A minibinder for S-adenosylmethionine decarboxylase, step by step

The starting design was an 89-residue minibinder that laid two helices across the β-strands of S-adenosylmethionine decarboxylase proenzyme from Bacillaceae. All structures and changes in binding described here were predicted by computation, not measured.

Target sequence: MTKEGKHIIIDAFECNSTHLNDINFLEEMCKKAALDADMEILYSYFHQFHPQGVTGVLVLSTSHLSIHTWPEERYVSLDFYTCGTLELTPQVEFLIKELSSKQAMVYSISRGVSYPQSINCEELGS

Starting binder sequence: QNYEDFSDKQIEALVSSFVTKFDIAAQAPDNPPLAQAILGNSANIFLAFLGDASDDSVELFIKKLRERVTTPEAKAAVDEFEREFKKRQ

Computed backbone of the complex, before any changes:
């Protein structure tokens, strides 16, 4: 495995609020994204806040995924780290679509390279 | 509020995830806002854990995490986690 990797941060706005307080939906969504990328899930921990909001983390063999939702703001924050040269564009698109986010800001940081790289920012929507 | 005991394996998995996040944040010194976002996301996970975990589980988590963090920023984050825990007690 190379020392190179990517850290992906997603700020998803105008999401479908029905799913943002549904802990089972969110856990299954995050697990599917990881499994479709051929990642091994070592531990899954999701917590339901009162009166609403979900926080979760998947611990993966060489990476992680975390999610935080604010249903009252129709907002989701995700971060997704991976090692190596794995391209996560399909997973990012899947997550935005499942959340029905109309506007998402996606930041991508390349890690472990020989010189600093700029943060790439992309606006997406579903 | 009912708190639960987490197993040693569950706590170690969470600790390892936090260590990974702290290491990532430390490798982005030229982007302080992004490093702060990564640290903020880890703080949210701790607050979730604090809402579920027994005193013994939180104490073990903080102890194991503190043993593994190396940077001033990570140590400060663990100090803040301990302050949040004390507010619950």

On the binder's first helix, Gln10, Ala13 and Leu14 gathered around target Tyr43, while Lys21 formed a salt bridge with target Asp79. On the second, Leu34, Ile38 and Ile45 covered target Ile9, Ile109, His7 and Val57. Target Tyr45 met the binder's Phe6 and Asp52 and the backbone of its Ala48 and Phe49. Each step mutated the incumbent, the best binder so far.

The first step, Gln27Asn/Asp52His, came out behind the starting design in the prediction. Gln27, on the first helix, had only grazed target Arg111, whereas Asp52, on the second, had hydrogen-bonded to target Tyr45 and His47. The variant could not be placed reliably. Losing the carboxylate seemed the likelier cause, though the mutations were not separated.

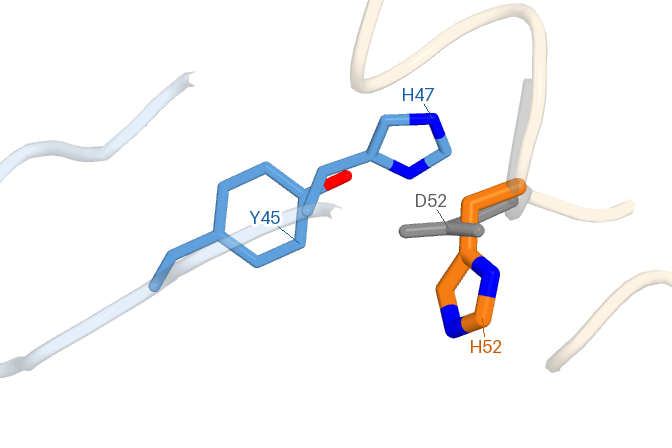
Asp52His is overlaid on the earlier pose by target Tyr45 and His47, with the old side chain gray, the new one orange and target residues blue. These views use one predicted model apiece and draw its polar contacts as dashes; some don't hold up in repeat predictions, and the text doesn't count them.

Gln10Met/Asn31Glu fell far behind in the prediction. Gln10 had rested against target Tyr43, and the binder's loop residue Asn31 had no lasting partner. With no dependable pose, the contacts could not show whether the lost amides or the added charge mattered.

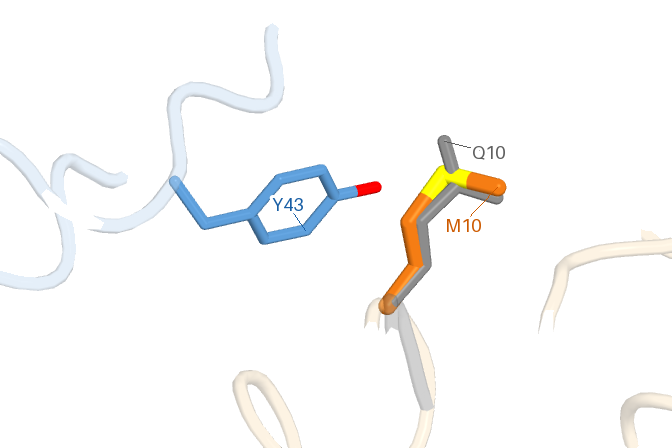
Gln10Met is overlaid on the earlier pose beside target Tyr43.

With Leu14Ile/Ser17Asn, the design came out behind. On the first helix, Leu14 had leaned on target Tyr43, and Ser17 had brushed target Val57, Val59 and His64. The variant's placement was uncertain. Both new residues generally suit helices less well, which may have contributed.

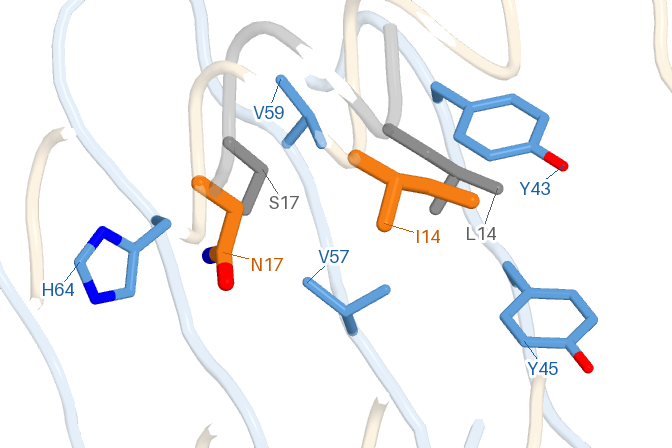
Leu14Ile and Ser17Asn appear with target Tyr43, Tyr45, Val57, Val59 and His64.

Lys21Ser/Ile24Glu came out ahead in the prediction and became the incumbent. Ser21 gave up lysine's salt bridge and its hydrogen bonds to target His64 and Ser66, keeping only a light touch on that histidine. One helical turn along, Ile24 had lain against target His7 and Tyr81. In a shifted pose, Glu24 kept the tyrosine contact and paired with target Arg111. The new charge pair may have helped, or the small serine may have let the helix settle differently.

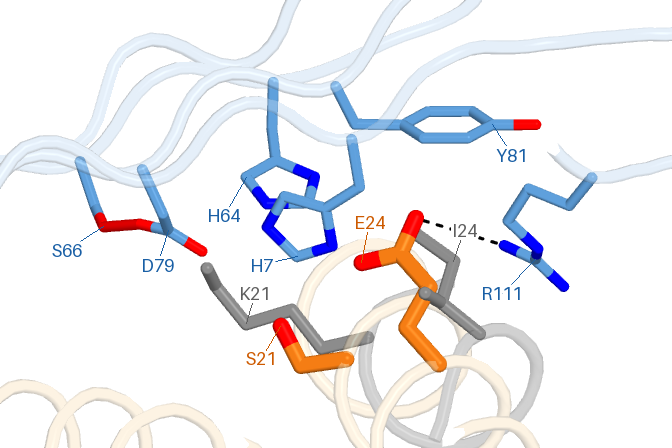
Lys21Ser and Ile24Glu are shown among target His7, His64, Ser66, Asp79, Tyr81 and Arg111.

The prediction put Ser21Leu/Glu24Ile far behind the new incumbent. It placed a larger, nonpolar side chain by target His64 and removed the charge that had met target Arg111. No trustworthy pose emerged, perhaps because this fairly polar patch was poorly served by hydrocarbon.

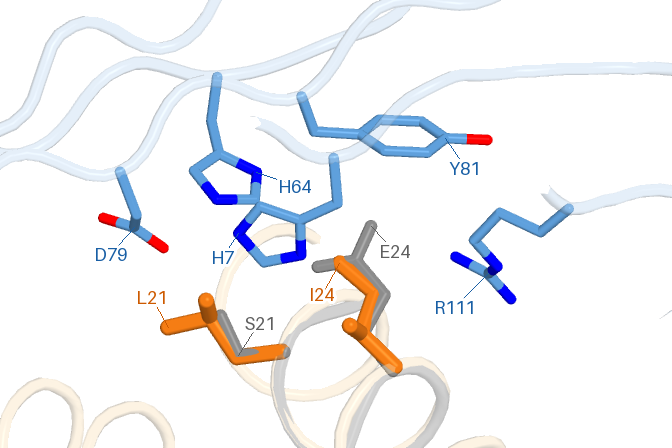
Ser21Leu and Glu24Ile are overlaid on the earlier pose near target His64, Asp79, Tyr81 and Arg111.

Ile45Val moved ahead in the prediction and was carried forward. Ile45 had pressed against target Val57, while valine, one carbon smaller, sat lightly among target Thr55, Val57 and His68. Elsewhere, binder Asn31 gained contact with target Ile119. Trimming the side chain may have eased the fit of the whole second helix.

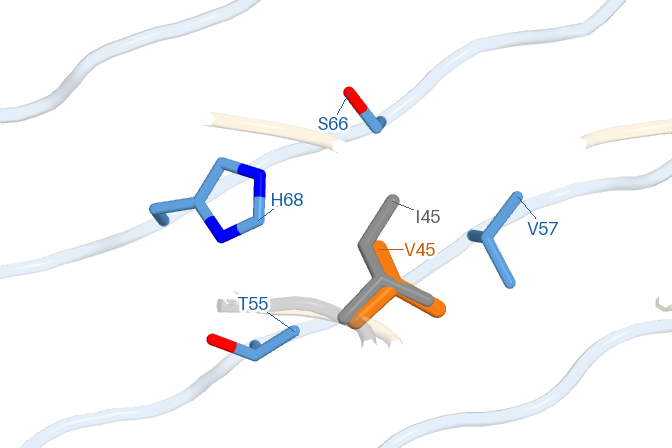
Ile45Val is shown with target Thr55, Val57, Ser66 and His68.

Phe6Gln left the design far behind. Phe6, in the loop before the first helix, had set its ring against target Tyr45, and with glutamine the binder had no reliable placement. As the only mutation, it showed that this position mattered to the prediction, probably because a flexible amide could not replace an aromatic surface.

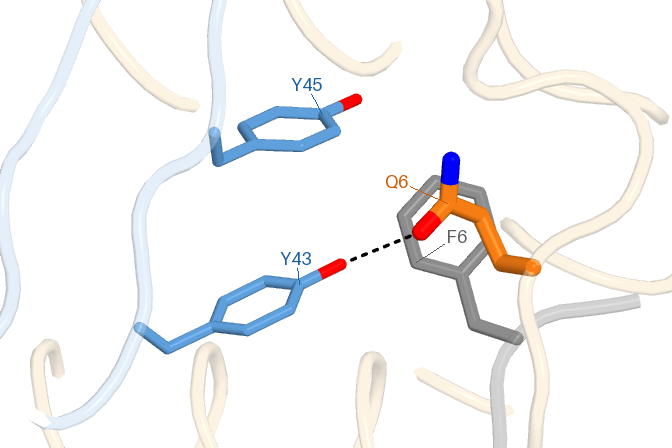
Phe6Gln appears beside target Tyr43 and Tyr45.

Gln10Val/Asp52Pro came out far behind in the prediction. Val10 extended the old contact with target Tyr43 to Leu42 and Val59, but Pro52 merely rested on target Tyr45, without aspartate's hydrogen bonds. The pose shifted, moving binder Phe6 from target Tyr45 to Tyr43 and pairing binder Lys9 with target Glu40. These new contacts did not compensate, and proline may also have strained the helix.

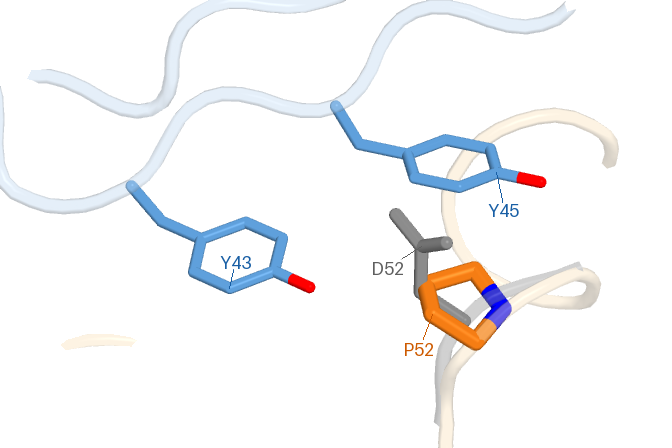
Asp52Pro is shown by target Tyr43 and Tyr45, with the old binder laid onto the new pose.

Next, Ala13Leu/Glu24Arg finished behind the incumbent. The binder adopted a different pose altogether. Position 13 left target Tyr43 and Val59 for Tyr107, while position 24 left target Tyr81 for Phe49, His68 and Trp70, hydrogen-bonding to target Thr55 and nearby backbone. Added bulk or the charge reversal could have disfavored the earlier arrangement.

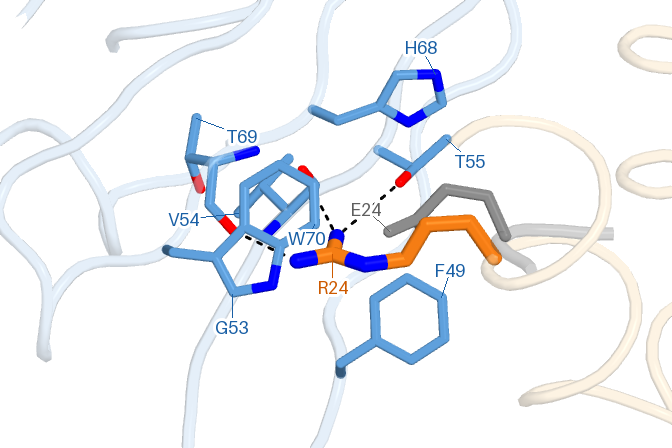
Glu24Arg is shown near target Phe49, Thr55, His68 and Trp70, with the old binder laid onto the new pose.

Glu24His alone came out far behind in the prediction. His24 met target Phe49 instead of Tyr81. In the shifted pose, binder Asn41 gained a hydrogen bond to target Ser77, but binder Leu14 and Asn31 lost target Tyr45 and Ile119, respectively. Glutamate thus appeared to help hold the binder in register.

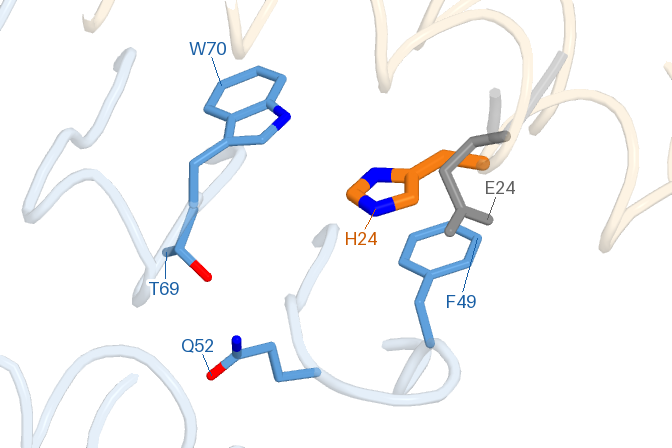
Glu24His is shown near target Phe49, Gln52, Thr69 and Trp70, with the old binder laid onto the new pose.

The prediction placed Thr20Arg behind. Thr20, on the first helix, had skimmed target Ser63 and His64, whereas arginine lay against target Thr62 and hydrogen-bonded to its backbone. The contacts looked richer and did not explain the result.

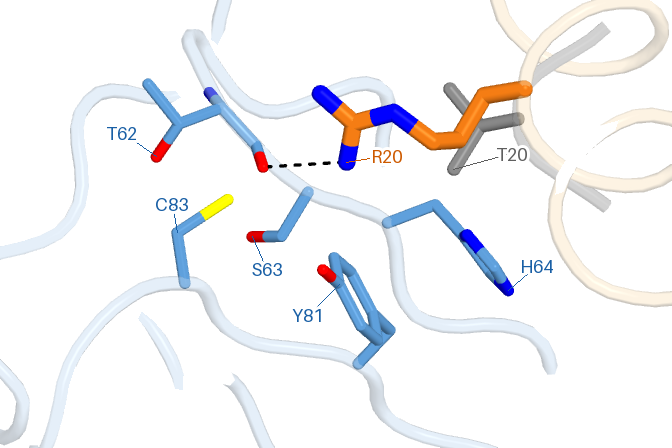
Thr20Arg appears with target Thr62, Ser63, His64, Tyr81 and Cys83.

Phe49Leu/Asp52Leu landed far behind the incumbent. Both second-helix residues had hydrogen-bonded to target Tyr45, Phe49 through its backbone. Leucine could in principle preserve a backbone bond, but its side chain could not replace aspartate's bonds to target Tyr45 and His47. That may be why no convincing pose was found.

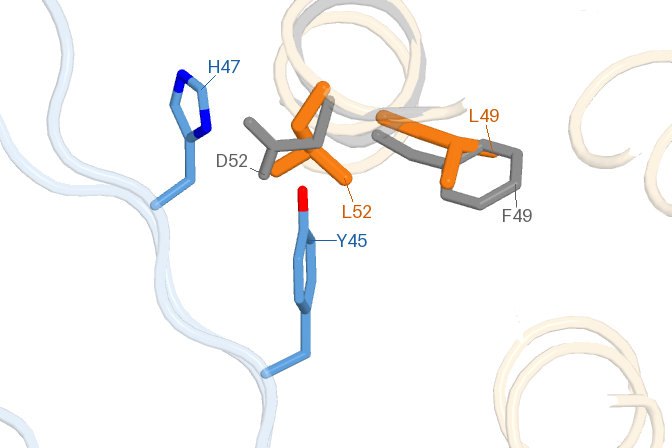
Phe49Leu and Asp52Leu are overlaid on the earlier pose by target Tyr45 and His47.

Ile38Val/Asp52Phe also came out far behind in the prediction. Ile38 had covered target His7, but the shorter valine only just reached target Ile9. Phe52 lay against target Tyr43 and Tyr45 without the former hydrogen bonds, and as the pose shifted, binder Phe6, Gln10 and Ala13 lost contacts with those tyrosines. The new ring may have competed for surface the binder already used.

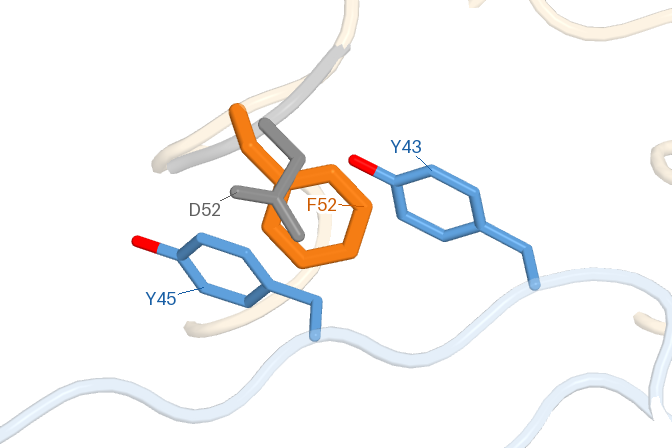
Asp52Phe is shown by target Tyr43 and Tyr45, with the old binder laid onto the new pose.

With Leu34Phe/Phe49Asp, the design dropped far behind. Leu34 had nestled against target Ile9 and Ile109, and the backbone of binder Phe49 had bonded to target Tyr45. The variant's pose was unresolved, so crowding at 34 and an ill-suited charge at 49 both remained possible causes.

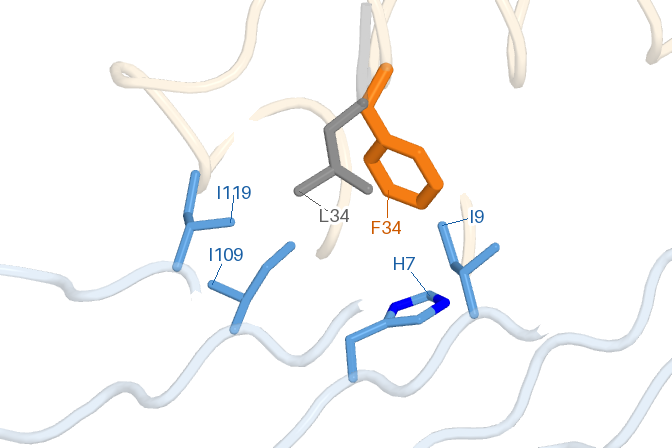
Leu34Phe is overlaid on the earlier pose among target His7, Ile9, Ile109 and Ile119.

Ser21Arg came out far behind in the prediction. Serine had made only glancing contact with target His64. Arginine might have been expected to reach target Asp79, as lysine once had, yet the binder could not be positioned with any certainty. Together with the lysine and leucine designs, this suggested a preference for a small residue here.

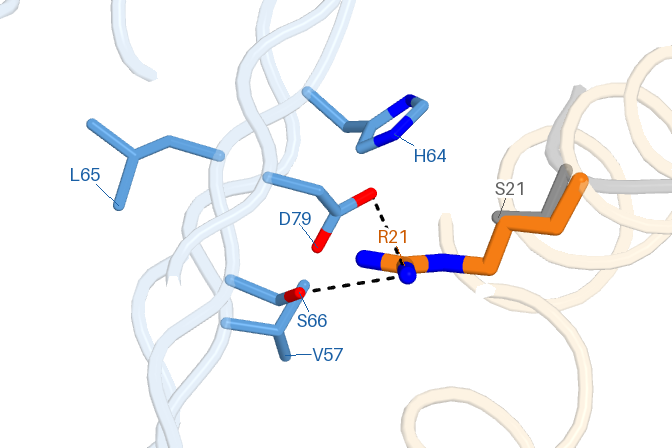
Ser21Arg is shown with target Val57, His64, Leu65, Ser66 and Asp79.

The prediction left Leu14Val/Asp52Leu far behind. Leu14 had by now spanned target Tyr43 and Tyr45, and binder Asp52 had bonded to target Tyr45 and His47. Shortening one and making the other nonpolar plausibly disturbed the same patch from both sides, although there was no reliable pose to confirm it.

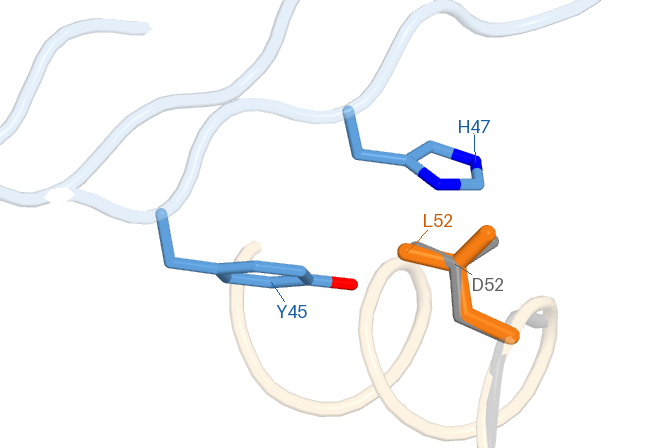
Asp52Leu is overlaid on the earlier pose beside target Tyr45 and His47.

Ala13Tyr/Asn41Arg came out far ahead in the prediction and became the incumbent. Tyr13 kept alanine's contacts with target Tyr43 and Val59 and also reached target Leu42. On the second helix, Arg41 stayed against target His68 but lost asparagine's hydrogen bond to target Asp79. Binder Thr20 settled onto target His64 and Tyr81, while binder Leu34 left target Ile9. Fuller coverage of the hydrophobic patch was a plausible reason for the gain, but neither mutation was tested alone.

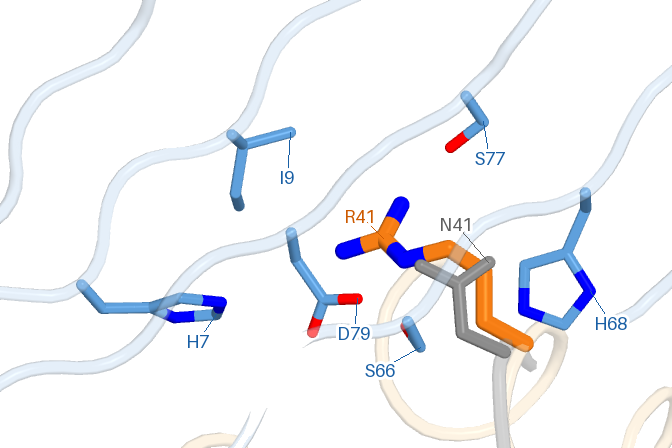
Asn41Arg appears among target His7, Ile9, Ser66, His68, Ser77 and Asp79.

Glu24Ile/Asp52Asn fell far behind that incumbent. Glu24 had lain against target His7 and Tyr81, close to the like charge of target Asp79, and isoleucine would have removed that repulsion. Asparagine kept the shape of Asp52 but not the charge it had presented to target Tyr45 and His47. The pose became uncertain, suggesting that at least one of these binder carboxylates mattered.

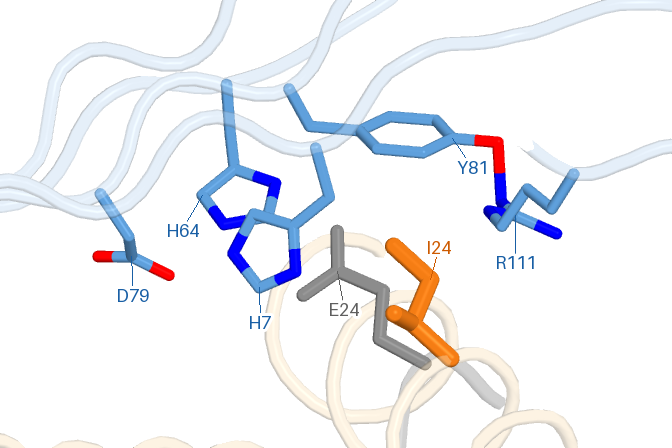
Glu24Ile is overlaid on the earlier pose near target His7, His64, Asp79, Tyr81 and Arg111.

Ser17Ala/Asp52Leu came out far behind in the prediction. Ser17 had only brushed target Val57 and Val59, while binder Asp52 had both rested against and hydrogen-bonded to target Tyr45 and His47. As in the other designs with Leu52, no dependable placement emerged, pointing again toward the missing aspartate.

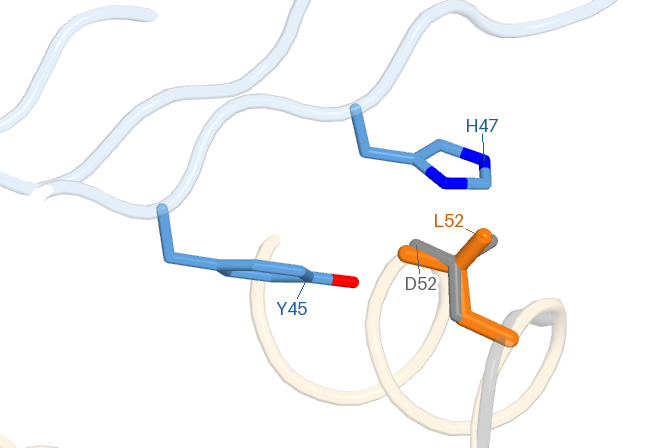
Asp52Leu is drawn on the earlier pose with target Tyr45 and His47.

The best design overall carried Ala13Tyr/Lys21Ser/Ile24Glu/Asn41Arg/Ile45Val. It came out far ahead of the start in the prediction, with a confidently modelled interface.

Final binder sequence: QNYEDFSDKQIEYLVSSFVTSFDEAAQAPDNPPLAQAILGRSANVFLAFLGDASDDSVELFIKKLRERVTTPEAKAAVDEFEREFKKRQ

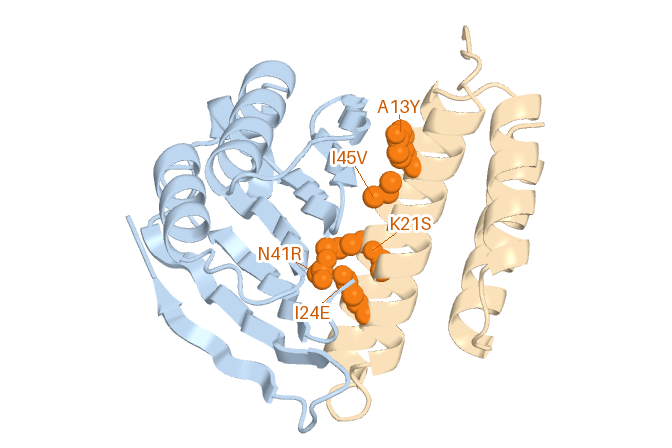
The whole final complex is shown with the target pale blue, the binder pale orange and the side chains that differ from the start as orange spheres.

Against this target, the predictions favored a binder that surrounded target Tyr43 and Tyr45, using an aromatic Phe6 along with Gln10, Tyr13 and Leu14. They favored aspartate at binder position 52, hydrogen-bonded to target Tyr45 and His47 alongside backbone bonds from binder Ala48 and Phe49. Every design that replaced Asp52 fell behind, although each also carried another mutation. Along the rest of the second helix, the favored design had aliphatic residues at 34 and 38, valine rather than isoleucine at 45, and Arg41, which arrived together with Tyr13, against target His68.

Near target His64 and Tyr81, the predictions preferred threonine at binder position 20, a small serine at 21 and glutamate at 24. They disfavored arginine at 20 or 21, histidine at 24 and glutamine at 6, as well as changes that won new contacts while pulling the binder away from its established ones on the target's tyrosines.